# Reshaping a minibinder against a YwqK family antitoxin

The binder covers a long β-sheet surface, rich in aromatic side chains and dotted with charges, on a YwqK family antitoxin from Flavobacteriaceae. Of its two helices, the first makes most of the contacts.

Target sequence, possibly a single domain: MKLRILFLLSLAILFSCSTTKEIKENGTSLSQLNGITKEFYENGDLKVDWNYKNNQLNGISEEYHINGTYSKWNYENGQIIEGKSYFKSGKLLQEYTFKNGIRDGTAIRYYETGEKETIWEFENDILISGIAYYPTGEKWIDFKYKNGIPARISTEYYKSGKKKIEWNYKNGELSGESIEYFENGIVKKILNY

Starting binder, 63 residues: MNLAIIRFLIFLLKALEFQDQVDEKIMRSKGGSKKQKKKIKSKKKMRKKQKNKLIEELIKLMS

Predicted starting complex, target first:
């Protein structure tokens, strides 16, 4: 009797460890999971509540970030369809848009006061544009991308809408001339990189 | 001008961090083509290099 119990306990430990490893490593739900599966940081703090139905992510999974922000990831039959992130206060921080399980469309980041901070546009998982806003709502920086990489002149603005800085950023690096202007349009400074 | 450059680079970094955060959720997602997921992994490697360069630039500017 004691040997049978030890053998069965050893099998259960091996099976449980193997199943947990497989689920963790592959990121794929197996047929055994229903309800919340918890994942932790190395310090023991809760990282994610993964919501499963019949071994597929389904419904809201909740992630807790080290900086105190948190995210809600909405899966439908294993496919991500929506995501939102929140400040520690519970106010909306970021919105994510998906098409066929990948980034496509508008992603928005907010100031904690509720105003739009940055709007990104994605097409088929490629970042195509970005606009940053002043907290007061005016356009601040217009980021230019080529194939998902900062590669052209990005323009920074005064709240008046006048050009403030032309950032010459190519292939992920500052390159060539970046130009700063006074609000009256006169060149204030030129930096060569 | 250093503060303006730092701010600009921080916005670029925020876009890269946003993409990295979402990649894991997409990779856990059922559906999508294997080809698309391979592209996401490849882009993640490239973004890691971009993030490291931006962080190096920020450190230089802040020192």

All structures and effects described here come from computation, and none has been checked in the laboratory. Each step modifies the parent, the best design so far, and is compared with it. Replaced residues belong to the binder, and their contact partners to the target.

## Step 1: K14R and D23N

In the first helix, Lys14 forms a salt bridge with Glu117 beside the positive Arg109, while Asp23 pairs with Arg103. Together, the replacements are predicted to diminish binding. Arg14 keeps its bridge, but neutral Asn23 only grazes Arg103. The lost charge pair is a plausible cause, though neither replacement is isolated.

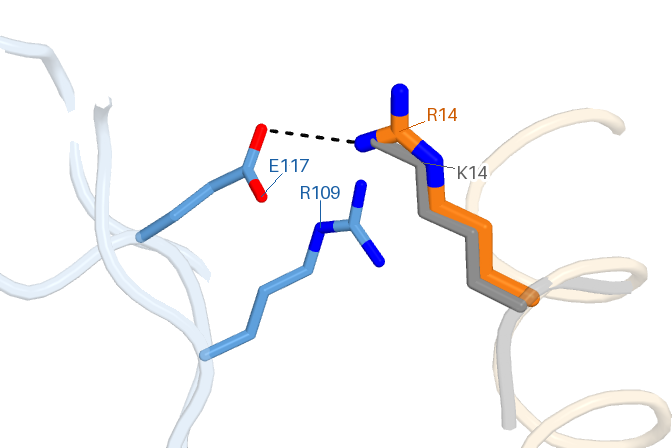
K14R beside Arg109 and Glu117, with the old side chain gray, the new one orange and target residues blue. These views use one predicted model apiece and draw its polar contacts as dashes; the description keeps to bonds found in a majority of the models.

## Step 2: F8L and R28L

Toward opposite ends of that helix, Phe8 nestles among Ile141, Phe143, Ser154, Trp167 and Tyr169, and Arg28 bridges to Glu39 while lying against Trp50 and Leu57. Predicted binding diminishes. Leu8 reaches Leu174 but loses Ile141, Ser154 and Tyr169; Leu28 keeps its hydrophobic neighbors without the bridge. Poorer pocket filling, lost charge or both may be responsible.

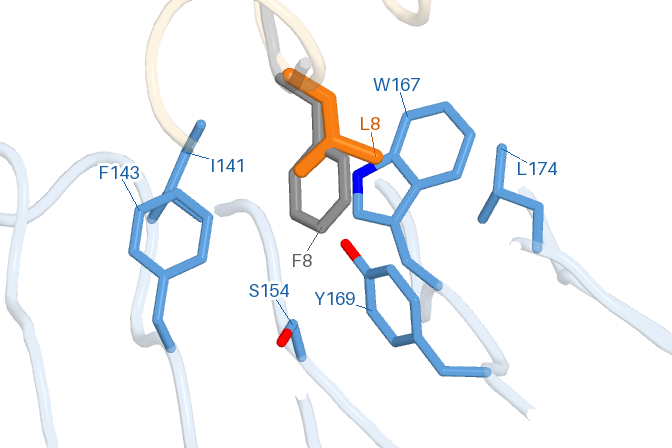
F8L among target residues including Phe143, Trp167, Tyr169 and Leu174.

## Step 3: R28Y

Arg28 alone, the partner of Glu39, Trp50 and Leu57, now becomes tyrosine. This is expected to diminish binding. The ring retains only Trp50, and the binder's nearby Ile26 and Ser29 also lose packing. A flexible, positive side chain seems better suited to this partly acidic patch.

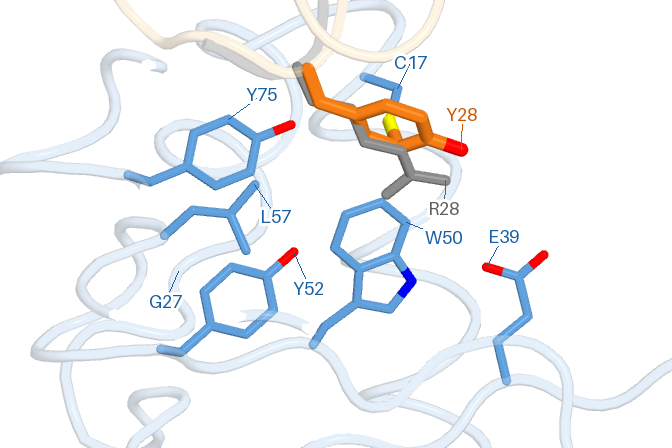
R28Y near the target's Glu39, Trp50 and Leu57.

## Step 4: R47D

Arg47, in the second helix, sits near another positive residue, the target's Arg103. Reversing its charge diminishes modelled binding. Asp47 finds no lasting partner, and the binder's Lys43 loses its bridge to Asp125. Removing an apparent repulsion may therefore disturb a useful neighboring interaction.

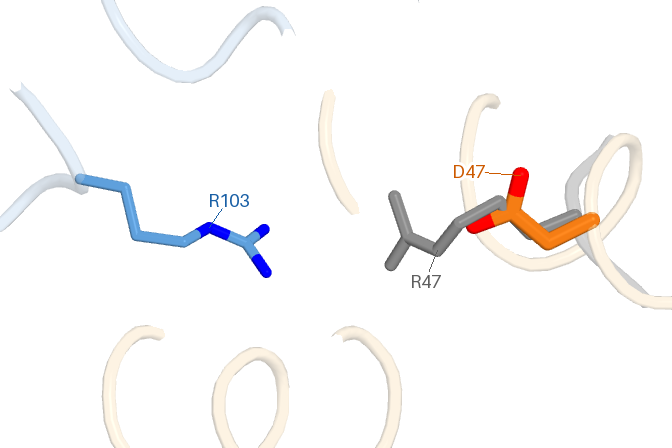
R47D with the target's Arg103.

## Step 5: F8Y

This replacement adds a hydroxyl to Phe8, in the pocket lined by Phe143, Trp167 and Tyr169. Binding is predicted to diminish. Tyr8 preserves the packing and even hydrogen-bonds to Ser154, so the contacts do not explain the result. Perhaps burying the hydroxyl costs more than its bond returns.

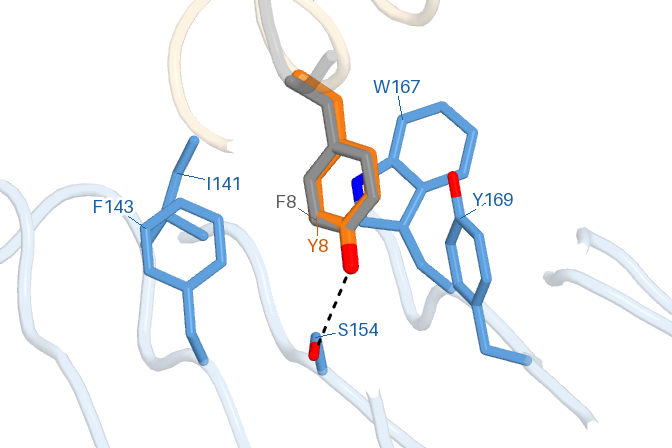
F8Y amid the target's Ile141, Phe143, Ser154, Trp167 and Tyr169.

## Step 6: K43R

Lys43 reaches from the second helix to form a salt bridge with Asp125. Arginine here is predicted to boost binding, and this design becomes the parent. Arg43 keeps the bridge and also rests against Ile126, suggesting that its larger, flatter end adds packing without sacrificing charge.

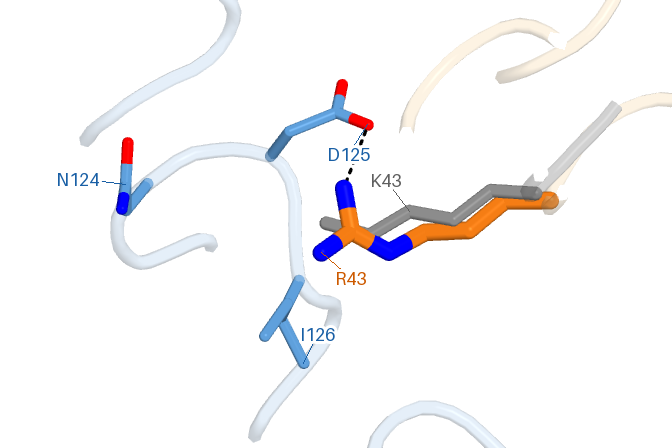
K43R alongside the target's Asn124, Asp125 and Ile126.

## Step 7: L12N and K25A

In the first helix, Leu12 touches Phe143, Pro150 and Tyr169, while Lys25 runs along Trp50, Trp73 and Ile80 and pairs with Glu63. The double replacement diminishes computed binding. Asn12 hydrogen-bonds to Tyr145, but Ala25 loses the salt bridge and most of the packing. Shortening the lysine is a likely cause, although this step cannot separate the two.

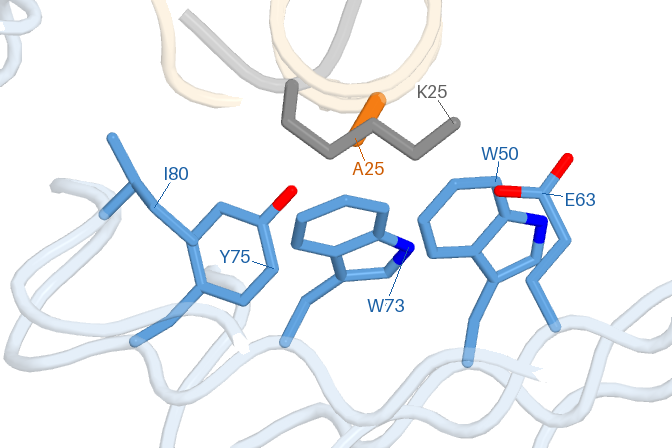
K25A with the target's Trp50, Glu63, Trp73, Tyr75 and Ile80.

## Step 8: G31R

Gly31, in the loop between the helices, just brushes Gln79 and Asn100. Predicted binding diminishes sharply with arginine, which makes only glancing contact with Asn77, Gly78 and Gln79. The binder's Ser29 loses packing with Ile80, and its Gln36 loses a hydrogen bond to Asn124. Glycine may permit a backbone turn that arginine strains.

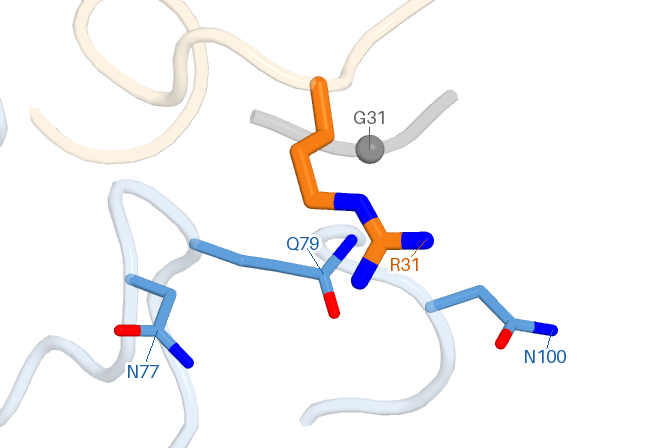
G31R near the target's Asn77, Gln79 and Asn100.

## Step 9: L12N

Leu12, against Phe143, Pro150 and Tyr169, is now replaced by itself. Modelled binding is essentially unchanged, and the parent stays. Asn12 retains Phe143 and hydrogen-bonds to Tyr145, possibly offsetting the lost packing. This points to K25A as the liability in step 7.

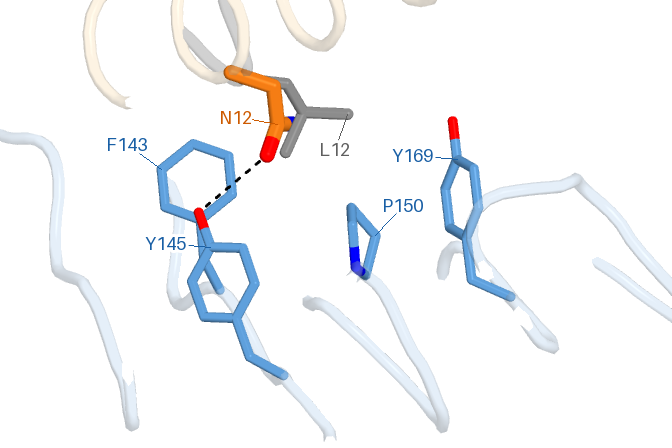
L12N among the target's Phe143, Tyr145, Pro150 and Tyr169.

## Step 10: A4L

Early in the first helix, Ala4 lies against Trp167. Enlarging it is predicted to diminish binding. Leu4 meets Ile165 instead, while the binder's Phe11 and Leu12 lose Ile141 and Pro150, respectively. The extra bulk may nudge the helix out of its seat.

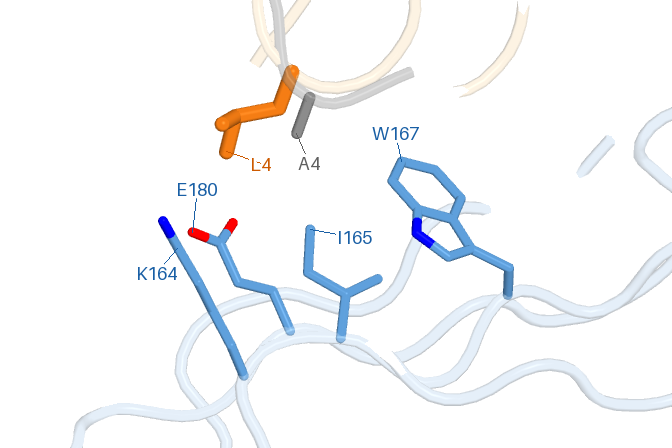
A4L beside the target's Lys164, Ile165, Trp167 and Glu180.

## Step 11: K14Q

Lys14, paired with Glu117 but close to Arg109, becomes neutral glutamine. Expected binding holds about level, so the parent is retained. Gln14 contacts Arg109 and hydrogen-bonds to Thr118. The new bond and relief from repulsion may balance the lost salt bridge.

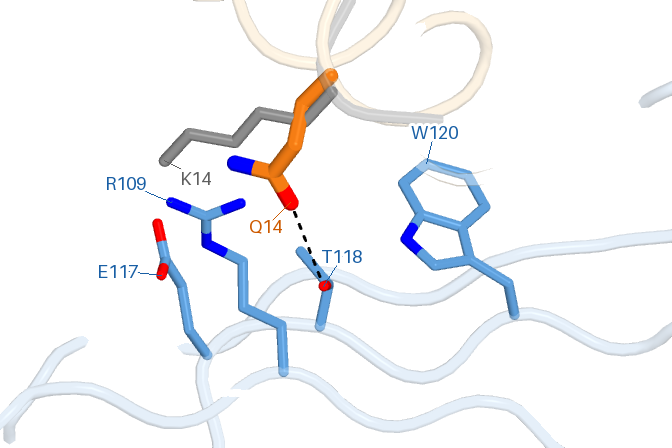
K14Q with the target's Arg109, Glu117, Thr118 and Trp120.

## Step 12: K30L

The loop residue Lys30 rests against Gly78, and their backbones share a hydrogen bond. Leucine diminishes predicted binding. Both interactions disappear, leaving a faint contact with Ile102. Since leucine has the same backbone groups, the loss suggests that the loop shifts.

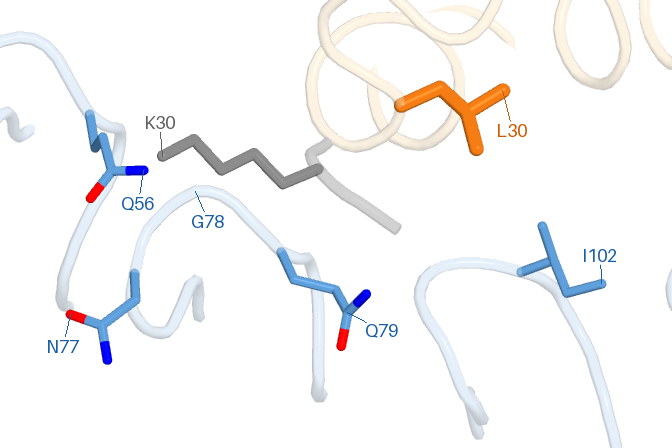
K30L near target residues including Gly78, Gln79 and Ile102.

## Step 13: N52K and E57R

Neither Asn52 nor Glu57, both in the binder's second helix, consistently touches the target. Replacing them is predicted to boost binding, and both changes enter the parent. Lys52 remains unpartnered, while Arg57 forms a salt bridge with Glu173. That bridge or the more positive overall charge could help, but neither replacement can take sole credit.

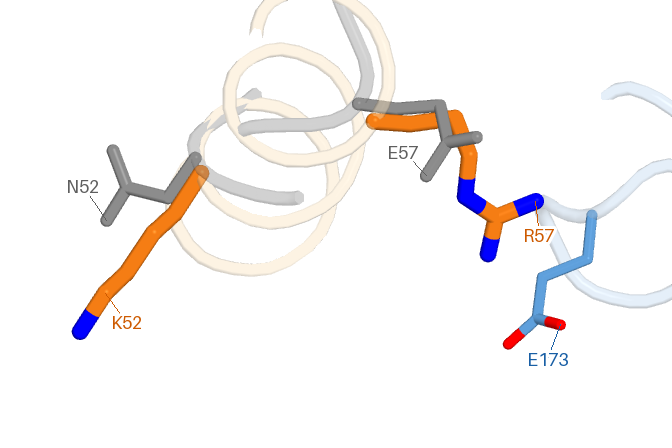
E57R and N52K with the target's Glu173.

## Step 14: K25A

In this parent, Lys25 pairs with Glu63 and lies along Trp73 and Ile80. Alanine alone greatly diminishes computed binding. It keeps Trp73 and a backbone hydrogen bond to Tyr75, but loses Glu63 and Ile80. Lysine apparently does two jobs, supplying a hydrocarbon stem for packing and a charged tip for the acid.

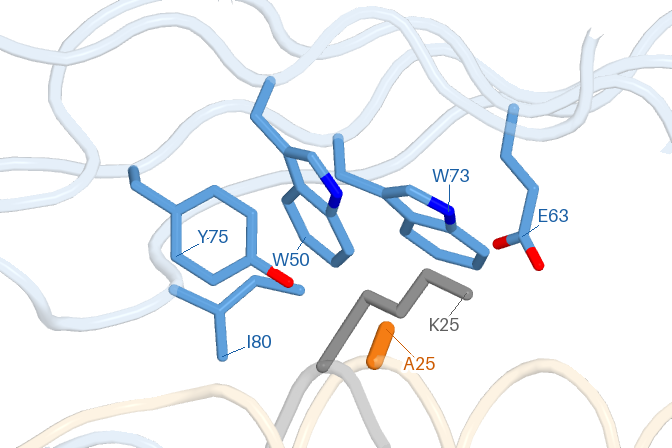
K25A amid target residues including Glu63, Trp73, Tyr75 and Ile80.

## Step 15: Q21L and R28K

Gln21, in the first helix, hydrogen-bonds to His65, Ser71, Gln94 and Tyr96; Arg28 contacts Glu39, Trp50 and Leu57. The pair leaves predicted binding much the same and is not carried forward. Leu21 trades hydrogen bonds for packing against His65 and Trp73, while Lys28 keeps Trp50 and Leu57 without the bridge. Both may be tolerated, or their effects may cancel.

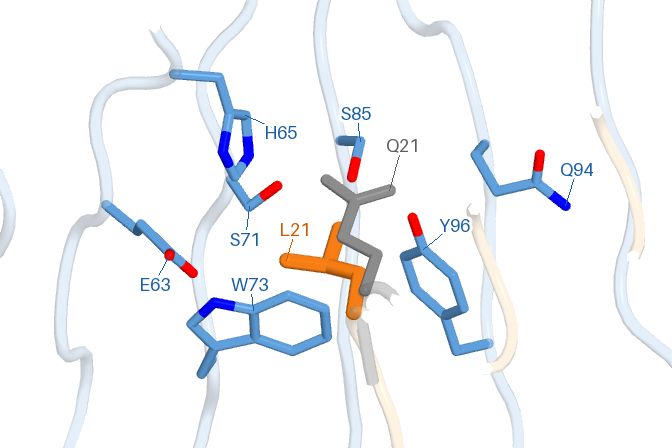
Q21L among target residues including His65, Ser71, Trp73, Gln94 and Tyr96.

## Step 16: V22T

Val22 faces Trp73, Tyr96 and Phe98 from the first helix. Threonine boosts modelled binding and is kept. Similar in shape to valine, it preserves those contacts while hydrogen-bonding to Arg103, and the binder's Ile26 and Ile40 gain contact with Ile102. The benefit probably comes from adding a bond without losing the fit.

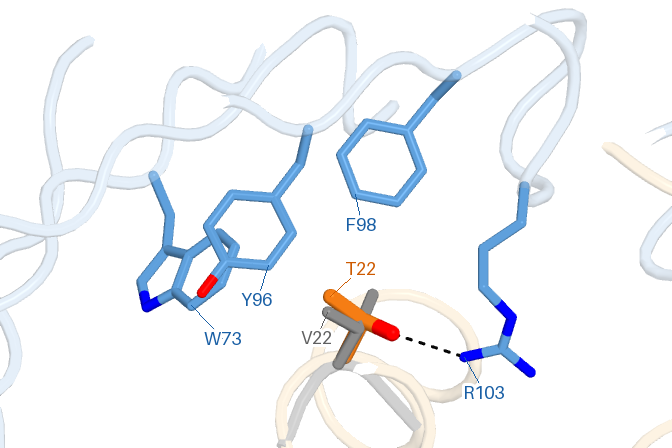
V22T with the target's Trp73, Tyr96, Phe98 and Arg103.

## The resulting design

The best design carries V22T, K43R, N52K and E57R, which together are predicted to boost binding greatly over the start. Its interface is modelled with confidence, although Arg57 no longer shows its bridge; the binder's Lys53 still pairs with Glu173.

Final binder: MNLAIIRFLIFLLKALEFQDQTDEKIMRSKGGSKKQKKKIKSRKKMRKKQKKKLIERLIKLMS

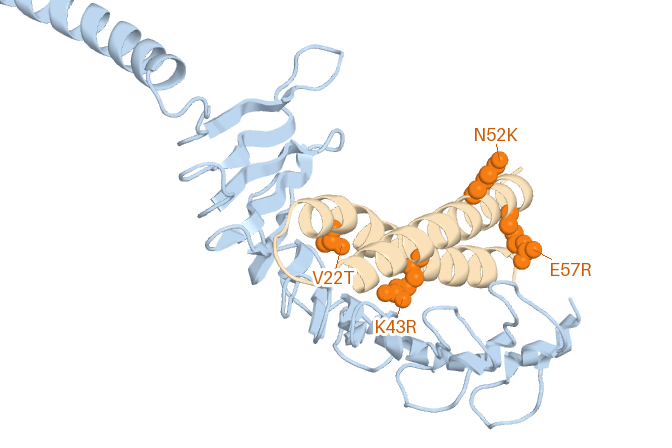
The final complex, with the target pale blue, the binder pale orange and the changed side chains as orange spheres.

## What this target wants

The predictions favor a first helix that fits the aromatic sheet closely, with a small residue at position 4, phenylalanine at 8 and a long, positive lysine at 25. The binder's Phe11 and Phe18 also line this interface, though neither is varied. Threonine suits 22, a flexible positive residue seems preferable at 28, and an acid at 23 may help. In the second helix, the favored choices are arginine at 43 and the combination of Lys52 and Arg57. Positions 12 and 14 tolerate neutral hydrogen-bonding side chains.

The same predictions argue against bulk at 4, tyrosine at 8 or 28, leucine at 30 and aspartate at 47, and most strongly against trimming Lys25 to alanine or exchanging the loop's Gly31 for arginine.